Fitting a nanobody to a MaoC-like protein

The exposed edge of a beta sheet offers backbone hydrogen bonds, but water already satisfies them, and a binder must displace that water while accommodating the charged and oily side chains nearby. That is the problem posed by this site on a MaoC-like domain-containing protein from Pseudomonadota.

The target sequence is: MDTRYLDDLQPGERFCTGGVTLTEAEIIDFAWRYDPQPFHLDTGAAEQSPYGGLIASGFQSLALCFRLFIQTGVLAQSSLGSPGIDELRWLAPVRPGDTLHCEVEVLETRPSSSKPDRGIARLRYAALNQRGETVMTFVIAHLLRRRMG

The starting nanobody is: QVQLQESGGGLVQAGGSLRLSCTTSGFTLYPSAISWFRQAPGEEREFVGAIFWSSGSTDYADSVKGRFTISRDNAKNTFYLQMNSLKTEDTAVYYCAKAKGGIISPKAELYDYWGQGTQVTVSS

Predicted complex (target, then binder):
């Protein structure tokens, strides 16, 4: 997709991304580096856990969902970053072999009162698995350039 | 090559119902989005509604909410627009459309692929 500047977005517009399949090796590798809880890295321990098997770290799912949207190119030349993530919820486990994609909705846009070349777009993200179940949701307020001539 | 083809248009009396079909080819339906637009004579194309293939999530223009329903049939690569409680102001050429990415937007200029359109005429 072509870059969308602040002026090119309107509330109610929605995007969907391509998918990515998570492998067991990727789940274990991420957990070993960033989230070494037994149910993310040890298949035996994970079987004994309330999850009944290995699951991906919620932080891995967050990074993958955001990567999928970034790879669309929608924000490629307009993004100036963000102060944070709001309302993050992990709603269902993600397991080896699951395929995630992301649906994104423009909630609002507003120009900056102090800097005329930019403003804020609030985007809602939903990660879904191959069965159409929502596994995670969150909101990012993106600082975006305006389409200036 | 992406192709879209509408069918099912015709003449119907006000209060009646009609179902349009959009047959698709040349792209992976997962993940994808298909939108319906309409154009009355002398008017610009107007967003009617849309559906994401994978989630089945739908969106509708306020003017058709509660009267129109969009659905899909995975086996036939076909999307449907069920139009109920039709009014004379629903008279238009109806189009299905797709952007290169999975976009749902009321802005017709964001769509890259369009069907040929099918005429719907609602008589009083």
């Amino acid at each position: 997709m072509d870059t969308r500047y602040l002026d090119d977005l309107q509330p109610g517009e929605r995007f969907c991304t391509g998918g990515v399949t998570l492998t067991e090796a990727e789940i274990i590798d991420f957990a070993w580096r960033y989230d070494p809880q037994p149910f993310h890295l040890d298949t035996g321990a994970a079987e004994q856990s309330p999850y009944g098997g290995l699951i991906a770290s919620g932080f891995q799912s967050l990074a993958l969902c955001f990567r999928l949207f970034i790879q669309t190119g929608v924000l490629a030349q307009s993004s100036l970053g963000s102060p944070g993530i709001d309302e993050l919820r992990w709603l269902a486990p993600v397991r080896p072999g699951d395929t995630l994609h992301c649906e994104v909705e423009v909630l609002e846009t507003r120009p900056s009162s102090s800097k005329p070349d930019r403003g804020i777009a609030r985007l809602r993200y939903a990660a879904l698995n191959q069965r159409g179940e929502t596994v995670m949701t969150f909101v990012i307020a993106h600082l975006l350039r305006r389409r200036m001539g | 090559q992406v192709q879209l083809q509408e069918s099912g248009g015709g003449l119907v009396q006000a209060g009646g119902s009609l179902r349009l079909s959009c047959t698709t080819s040349g792209f992976t339906l997962y993940p994808s989005a298909i939108s319906w637009f309409r154009q009355a004579p002398g008017e610009e194309r107007e967003f009617v509604g849309a559906i994401f293939w994978s989630s089945g999530s739908t969106d509708y223009a306020d003017s058709v909410k509660g009267r129109f329903t969009i659905s899909r049939d995975n086996a036939k690569n076909t999307f449907y627009l069920q139009m109920n409680s039709l009014k004379t102001e629903d008279t238009a050429v109806y189009y299905c459309a797709k952007a290169k990415g999975g976009i749902i937007s009321p802005k017709a200029e964001l769509y890259d692929y369009w069907g040929q359109g099918t005429q719907v005429t609602v008589s009083s």

Residues are numbered sequentially along each chain, without an antibody scheme. Every structure here, and every gain, loss or lack of change, is estimated by computation rather than measured.

At the start, the binder's CDR3 loop pairs backbone to backbone with a target strand, Gly102 with target Cys16 and Ile104 with target Arg14, while CDR1 and CDR2 lie alongside. Each design makes replacements in the best binder so far, called the reference, and is compared with it.

The first design changes glycine 102 to tyrosine, where the backbone bonds to target Cys16. It comes out far behind in the prediction, with no reliable bound arrangement. Close strand pairing may leave no room for a ring, or may need a backbone shape that glycine adopts easily.

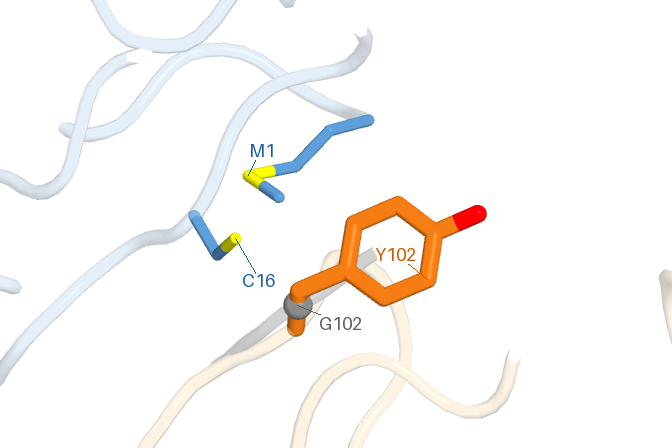
Glycine 102 to tyrosine, with the old residue in gray, the new in orange, and target Met1 and Cys16 in blue. These views use one predicted model apiece and draw its polar contacts as dashes; the text follows the consensus of the predictions, so the two can differ.

In CDR1, serine 32 to arginine replaces a residue that only grazes target Cys16. By the model, this design is much less likely to bind, and its placement is uncertain. A long, charged side chain probably does not fit here.

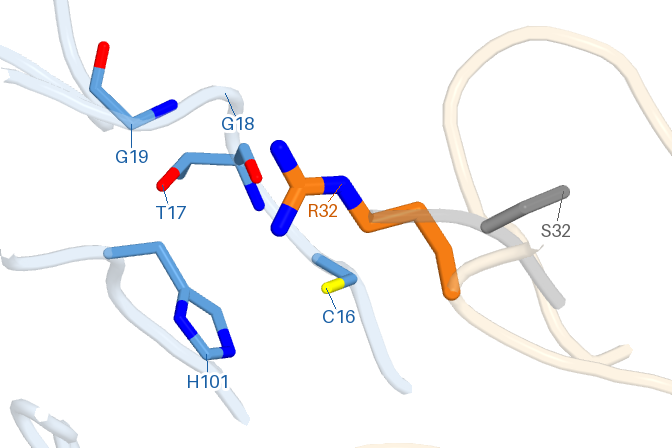
Serine 32 to arginine, with target Cys16 through Gly19 and His101.

Serine 105 to glycine alters a CDR3 residue that rests against target Glu13 and hydrogen-bonds to it. The replacement is predicted to weaken binding greatly. No dependable complex emerges, perhaps because the hydroxyl is gone and the loop is looser.

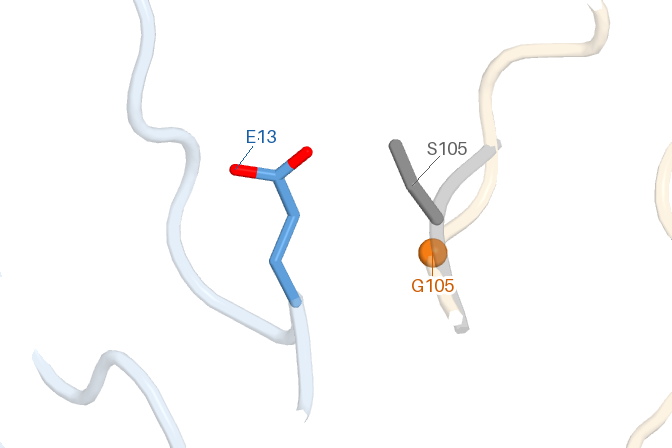
Serine 105 to glycine, beside target Glu13.

Also in CDR3, glycine 101 to isoleucine adds a side chain where the binder hardly reaches target Met1. This design comes out far ahead in the prediction and becomes the reference. Ile101 lies against Met1, while binder Pro31 gains contact with target Cys16 and binder Asp59 forms a salt bridge with target Arg14. The branched hydrocarbon plausibly covers nonpolar surface and steadies the extended loop.

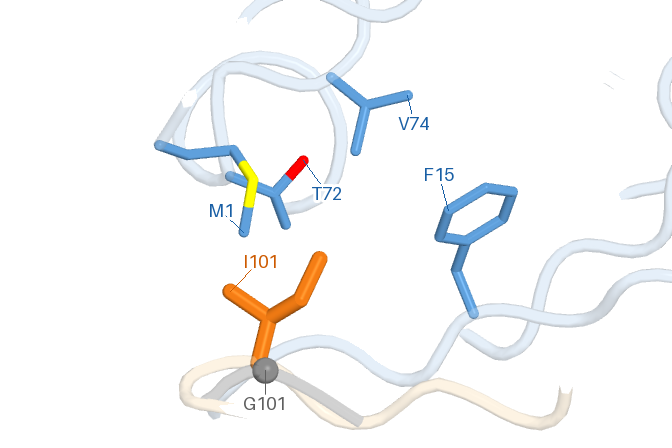
Glycine 101 to isoleucine, with target Met1, Phe15, Thr72 and Val74.

Isoleucine 103 to glycine removes a CDR3 side chain that leans on target Phe15. Binding is predicted to weaken sharply, and the binder cannot be placed reliably. The paired strand likely needs hydrophobic contact as well as hydrogen bonds.

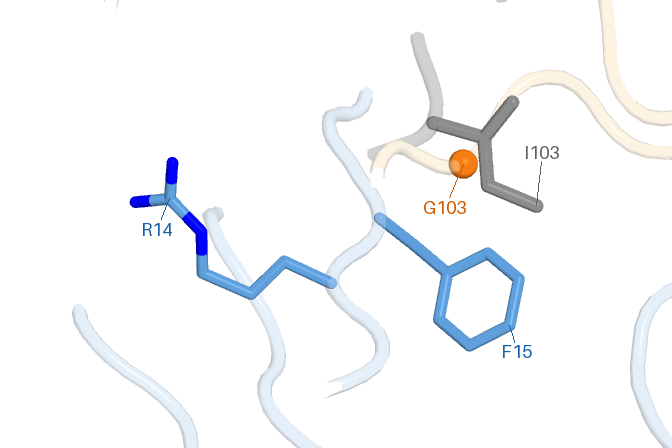
Isoleucine 103 to glycine, near target Arg14 and Phe15.

Two CDR3 replacements come together, lysine 107 to arginine and leucine 110 to lysine. In the reference, Lys107 bonds to the backbone of target Asp8, touches target Gln10 and forms a salt bridge with target Glu13, while Leu110 only brushes target Arg4 and Glu13. The pair is predicted to strengthen binding, and both are kept. Lys110 takes over the Asp8 and Glu13 interactions and hydrogen-bonds to Gln10. Arg107 stays against Gln10, and binder Ile101 loses its contact with target Met1. Lysine seems better suited than leucine to this polar, acidic patch, though neither replacement can be credited alone.

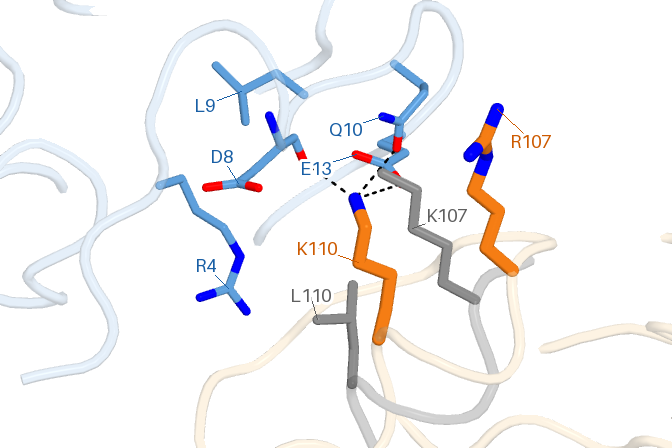
Lysine 107 to arginine and leucine 110 to lysine, with target Arg4, Asp8, Gln10 and Glu13.

In CDR2, serine 55 to arginine changes a hydrogen-bond partner of target Glu103. The design falls far behind in the prediction. Arg55 makes a salt bridge with Glu103 and touches target Leu128, but binder Ser57 and Asp59 both lose their bonds to target Arg14. Accommodating the long side chain apparently costs the loop more than the new charge pair returns.

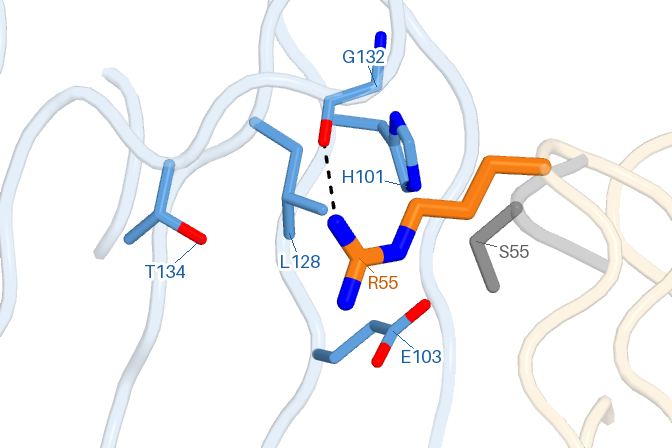
Serine 55 to arginine, with target His101, Glu103 and Leu128.

Isoleucine 101 to alanine shortens a side chain that now sits against target Phe15. The model makes this design far less likely to bind and gives no trustworthy complex. Isoleucine thus outperforms both glycine and alanine, suggesting that its nonpolar bulk matters.

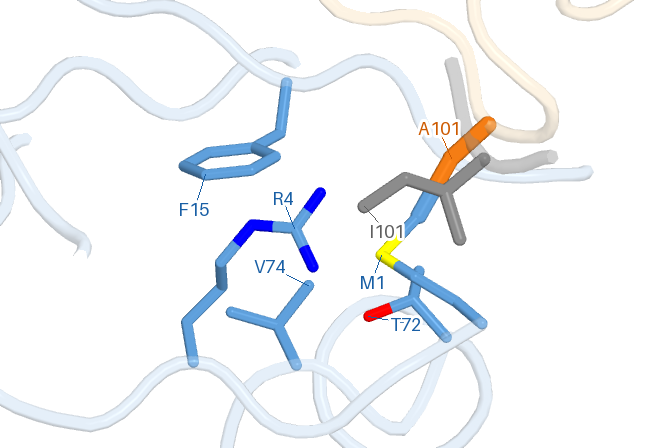
Isoleucine 101 to alanine, among target Met1, Arg4, Phe15, Thr72 and Val74.

Serine 105 to arginine puts a positive charge where the serine bonds to target Glu13. Predicted binding is much weaker, with no clear docking position. Since glycine also fares poorly here, the position probably calls for a small polar group, even beside an acid.

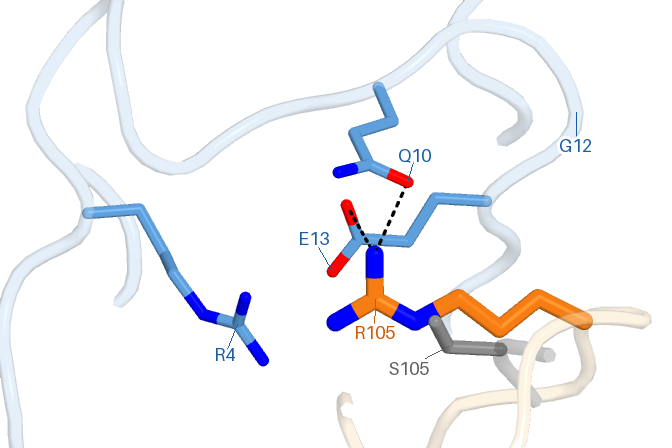
Serine 105 to arginine, with target Arg4, Gln10, Gly12 and Glu13.

Arginine 107 to leucine removes the charge from a residue lying along target Gln10. The prediction is about level, so Arg107 stays. Leucine keeps that contact, although binder Lys110 loses its hydrogen bond to Gln10. With Lys110 present, the charge at 107 appears dispensable.

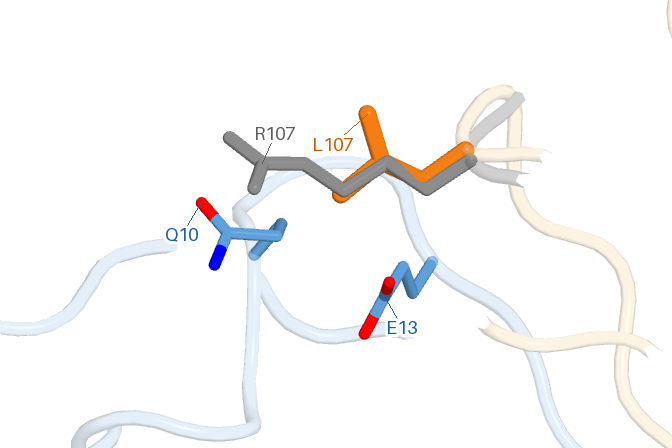
Arginine 107 to leucine, beside target Gln10 and Glu13.

Proline 31 to glycine takes away a CDR1 ring that contacts target Cys16, Thr17 and Gly18. This design is more likely to bind, by the model, and becomes the reference. Gly31 only skims those residues, while binder Tyr30 gains a hydrogen bond to target His101 and binder Ser54 loses one. The contacts do not clearly explain the gain, though a freer backbone may let the loop settle better.

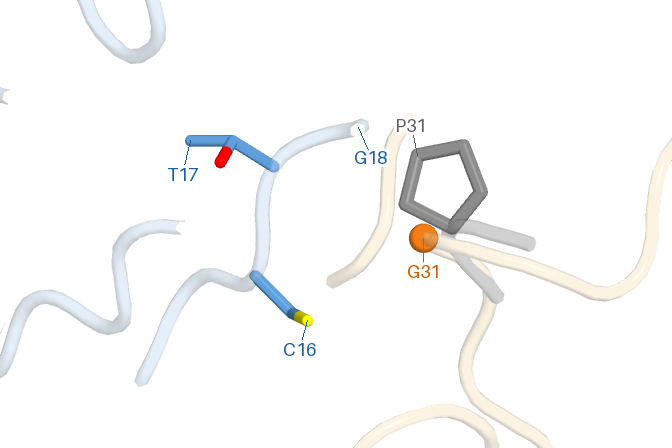
Proline 31 to glycine, with target Cys16, Thr17 and Gly18.

Tyrosine 30 to phenylalanine removes the hydroxyl from a residue that covers target Gly18, Gly19 and His101 and hydrogen-bonds to the histidine. Predicted binding is essentially unchanged, and Tyr30 remains. Phe30 covers the same residues without the bond, so the ring seems to be the useful part.

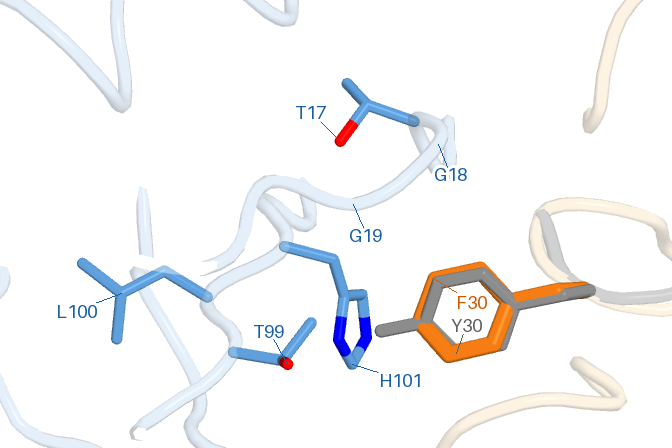
Tyrosine 30 to phenylalanine, with target Gly18, Gly19, Thr99 and His101.

Serine 55 to threonine adds a methyl group beside the hydrogen bond to target Glu103. It comes out behind in the prediction. Thr55 keeps the bond and presses against target His101, Glu103 and Leu128. Binder Tyr30 leaves His101 and bonds to the backbone of target Gly19, binder Ser57 switches from target Arg14 to Glu103, and binder Ile101 reaches target Arg4. Even a little extra bulk may push neighbors into less favorable arrangements.

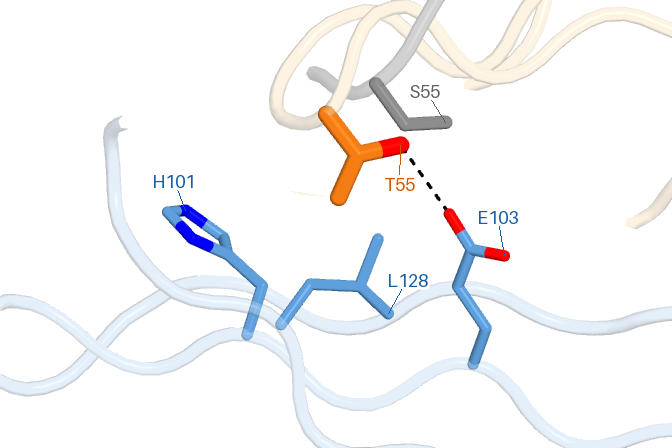
Serine 55 to threonine, near target His101, Glu103 and Leu128.

Phenylalanine 52 to tryptophan enlarges the CDR2 ring that spans target Arg14, Phe15, Cys16 and Glu103. The model predicts a large weakening of binding. Trp52 no longer touches Glu103, and hydrogen bonds from binder Tyr30 to target His101 and binder Ser57 to target Arg14 disappear. The larger ring may disturb the seating of both loops.

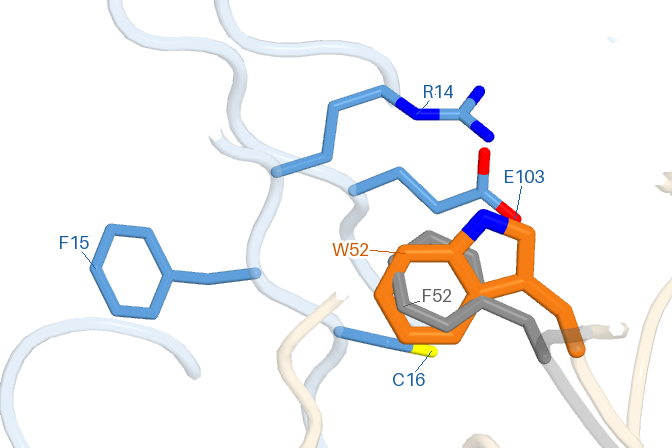
Phenylalanine 52 to tryptophan, with target Arg14, Phe15, Cys16 and Glu103.

The next design combines tyrosine 30 to tryptophan with serine 57 to threonine. Tyr30 lies over target Gly18, Gly19 and His101, and Ser57 in CDR2 hydrogen-bonds to target Arg14. By the model, it is less likely to bind. Trp30 retains only its packing against His101, Thr57 scarcely meets Arg14, and binder Asp59 loses its salt bridge to that arginine. Either enlargement could be responsible.

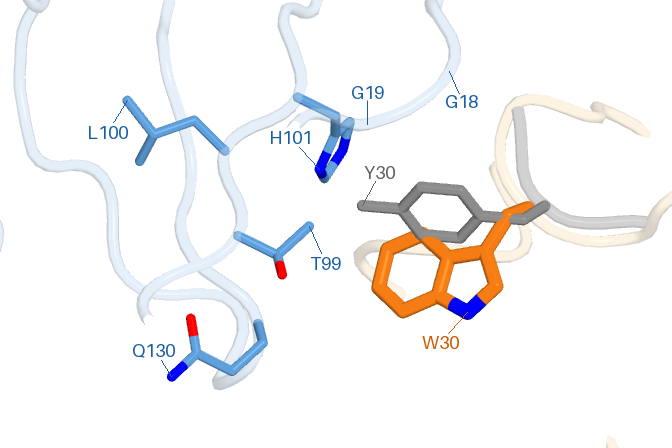
Tyrosine 30 to tryptophan, with target Gly18, Gly19, His101 and Gln130.

Serine 55 to arginine returns, now with Gly31 in the reference and the serine still bonded to target Glu103. Again the design lands far behind in the prediction. Arg55 touches target Leu128 and bonds to the backbone of target Gly132, without pairing with Glu103. Both arginine designs break the bridge from binder Asp59 to target Arg14, which points to a disturbed CDR2 as the shared cost.

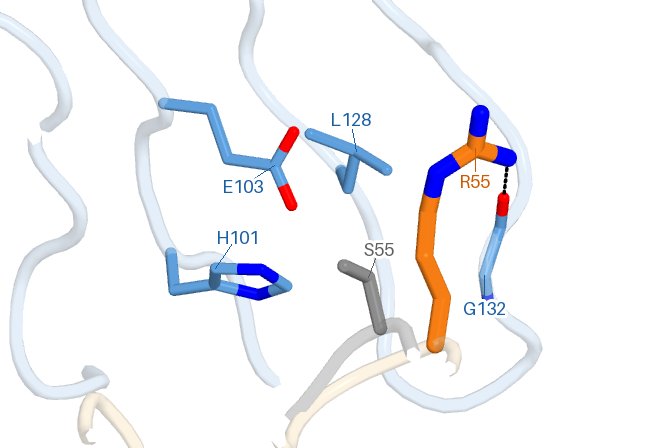
Serine 55 to arginine, with target His101, Glu103, Leu128 and Gly132.

Tyrosine 30 to asparagine comes with aspartate 59 to isoleucine, changing the ring over target Gly18, Gly19 and His101 and the CDR2 acid paired with target Arg14. Together they are predicted to weaken binding. Asn30 contacts only Gly18, Ile59 hardly reaches Arg14, and binder Ser57 loses its bond to that arginine. Lost ring coverage and lost charge pairing are both plausible causes.

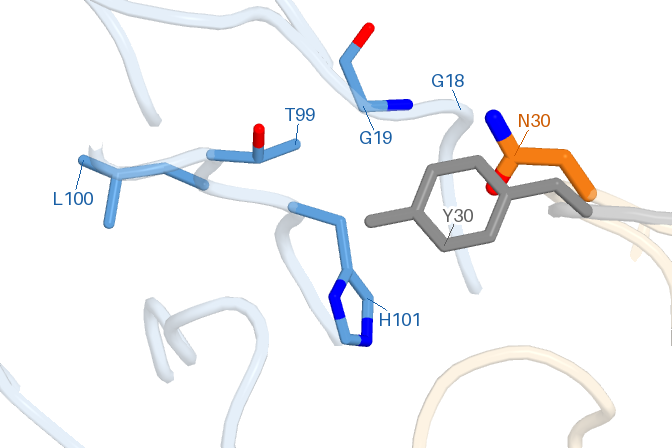
Tyrosine 30 to asparagine, with target Gly18, Gly19, Thr99 and His101.

Isoleucine 104 to tryptophan is paired with lysine 110 to alanine. Ile104 makes a backbone bond with target Arg14, and Lys110 engages target Asp8, Gln10 and Glu13. The design is far less likely to bind, by the model, and has no well-defined bound position. Crowding at the paired strand, loss of the lysine's polar contacts, or both could explain it.

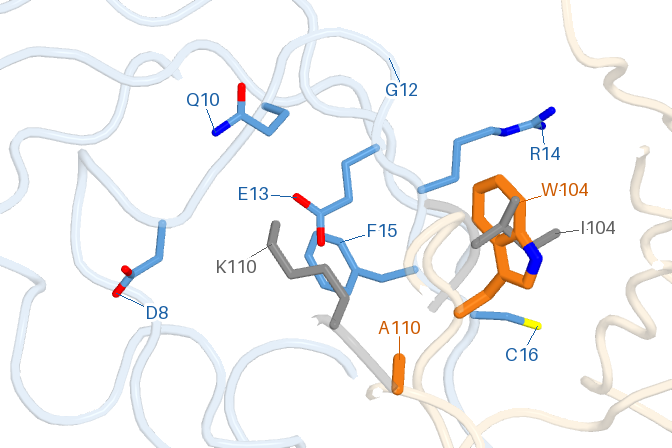
Isoleucine 104 to tryptophan and lysine 110 to alanine, with target Asp8, Gln10, Glu13 and Arg14.

The best design overall carries glycine 101 to isoleucine, lysine 107 to arginine, leucine 110 to lysine and proline 31 to glycine. It comes out far ahead of the start in the prediction, with a confidently modelled interface.

Its sequence is: QVQLQESGGGLVQAGGSLRLSCTTSGFTLYGSAISWFRQAPGEEREFVGAIFWSSGSTDYADSVKGRFTISRDNAKNTFYLQMNSLKTEDTAVYYCAKAKIGIISPRAEKYDYWGQGTQVTVSS

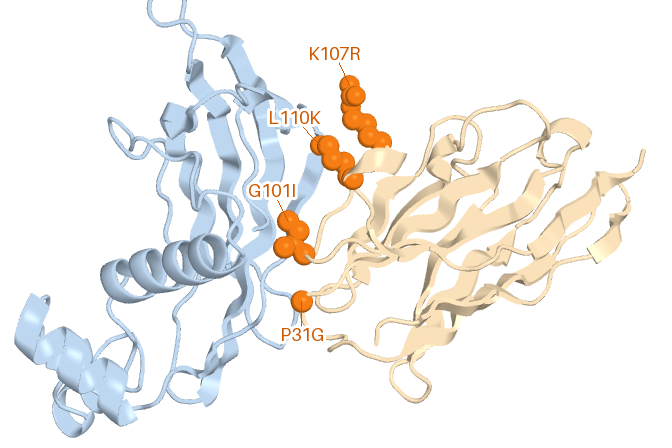
The whole final complex, with the target pale blue, the binder pale orange and side chains that differ from the start as orange spheres.

The predictions favor a binder whose CDR3 backbone pairs with target Arg14 and Cys16, with glycine at 102 and isoleucines at 101 and 103 against target Phe15. They favor serine at 105 for target Glu13. Ile104 and a lysine at 110 facing target Asp8, Gln10 and Glu13 also look worth keeping, although the evidence comes from paired replacements. Position 107 accepts arginine or leucine.

In the binder's other loops, the predictions prefer tyrosine or phenylalanine at 30, glycine over proline at 31, phenylalanine at 52 and serine at 55, with Ser57 and Asp59 holding target Arg14. They disfavor trimming the isoleucines at 101 and 103 and adding bulk at 32, 52, 55, 102 or 105, even where a larger side chain offers a complementary charge.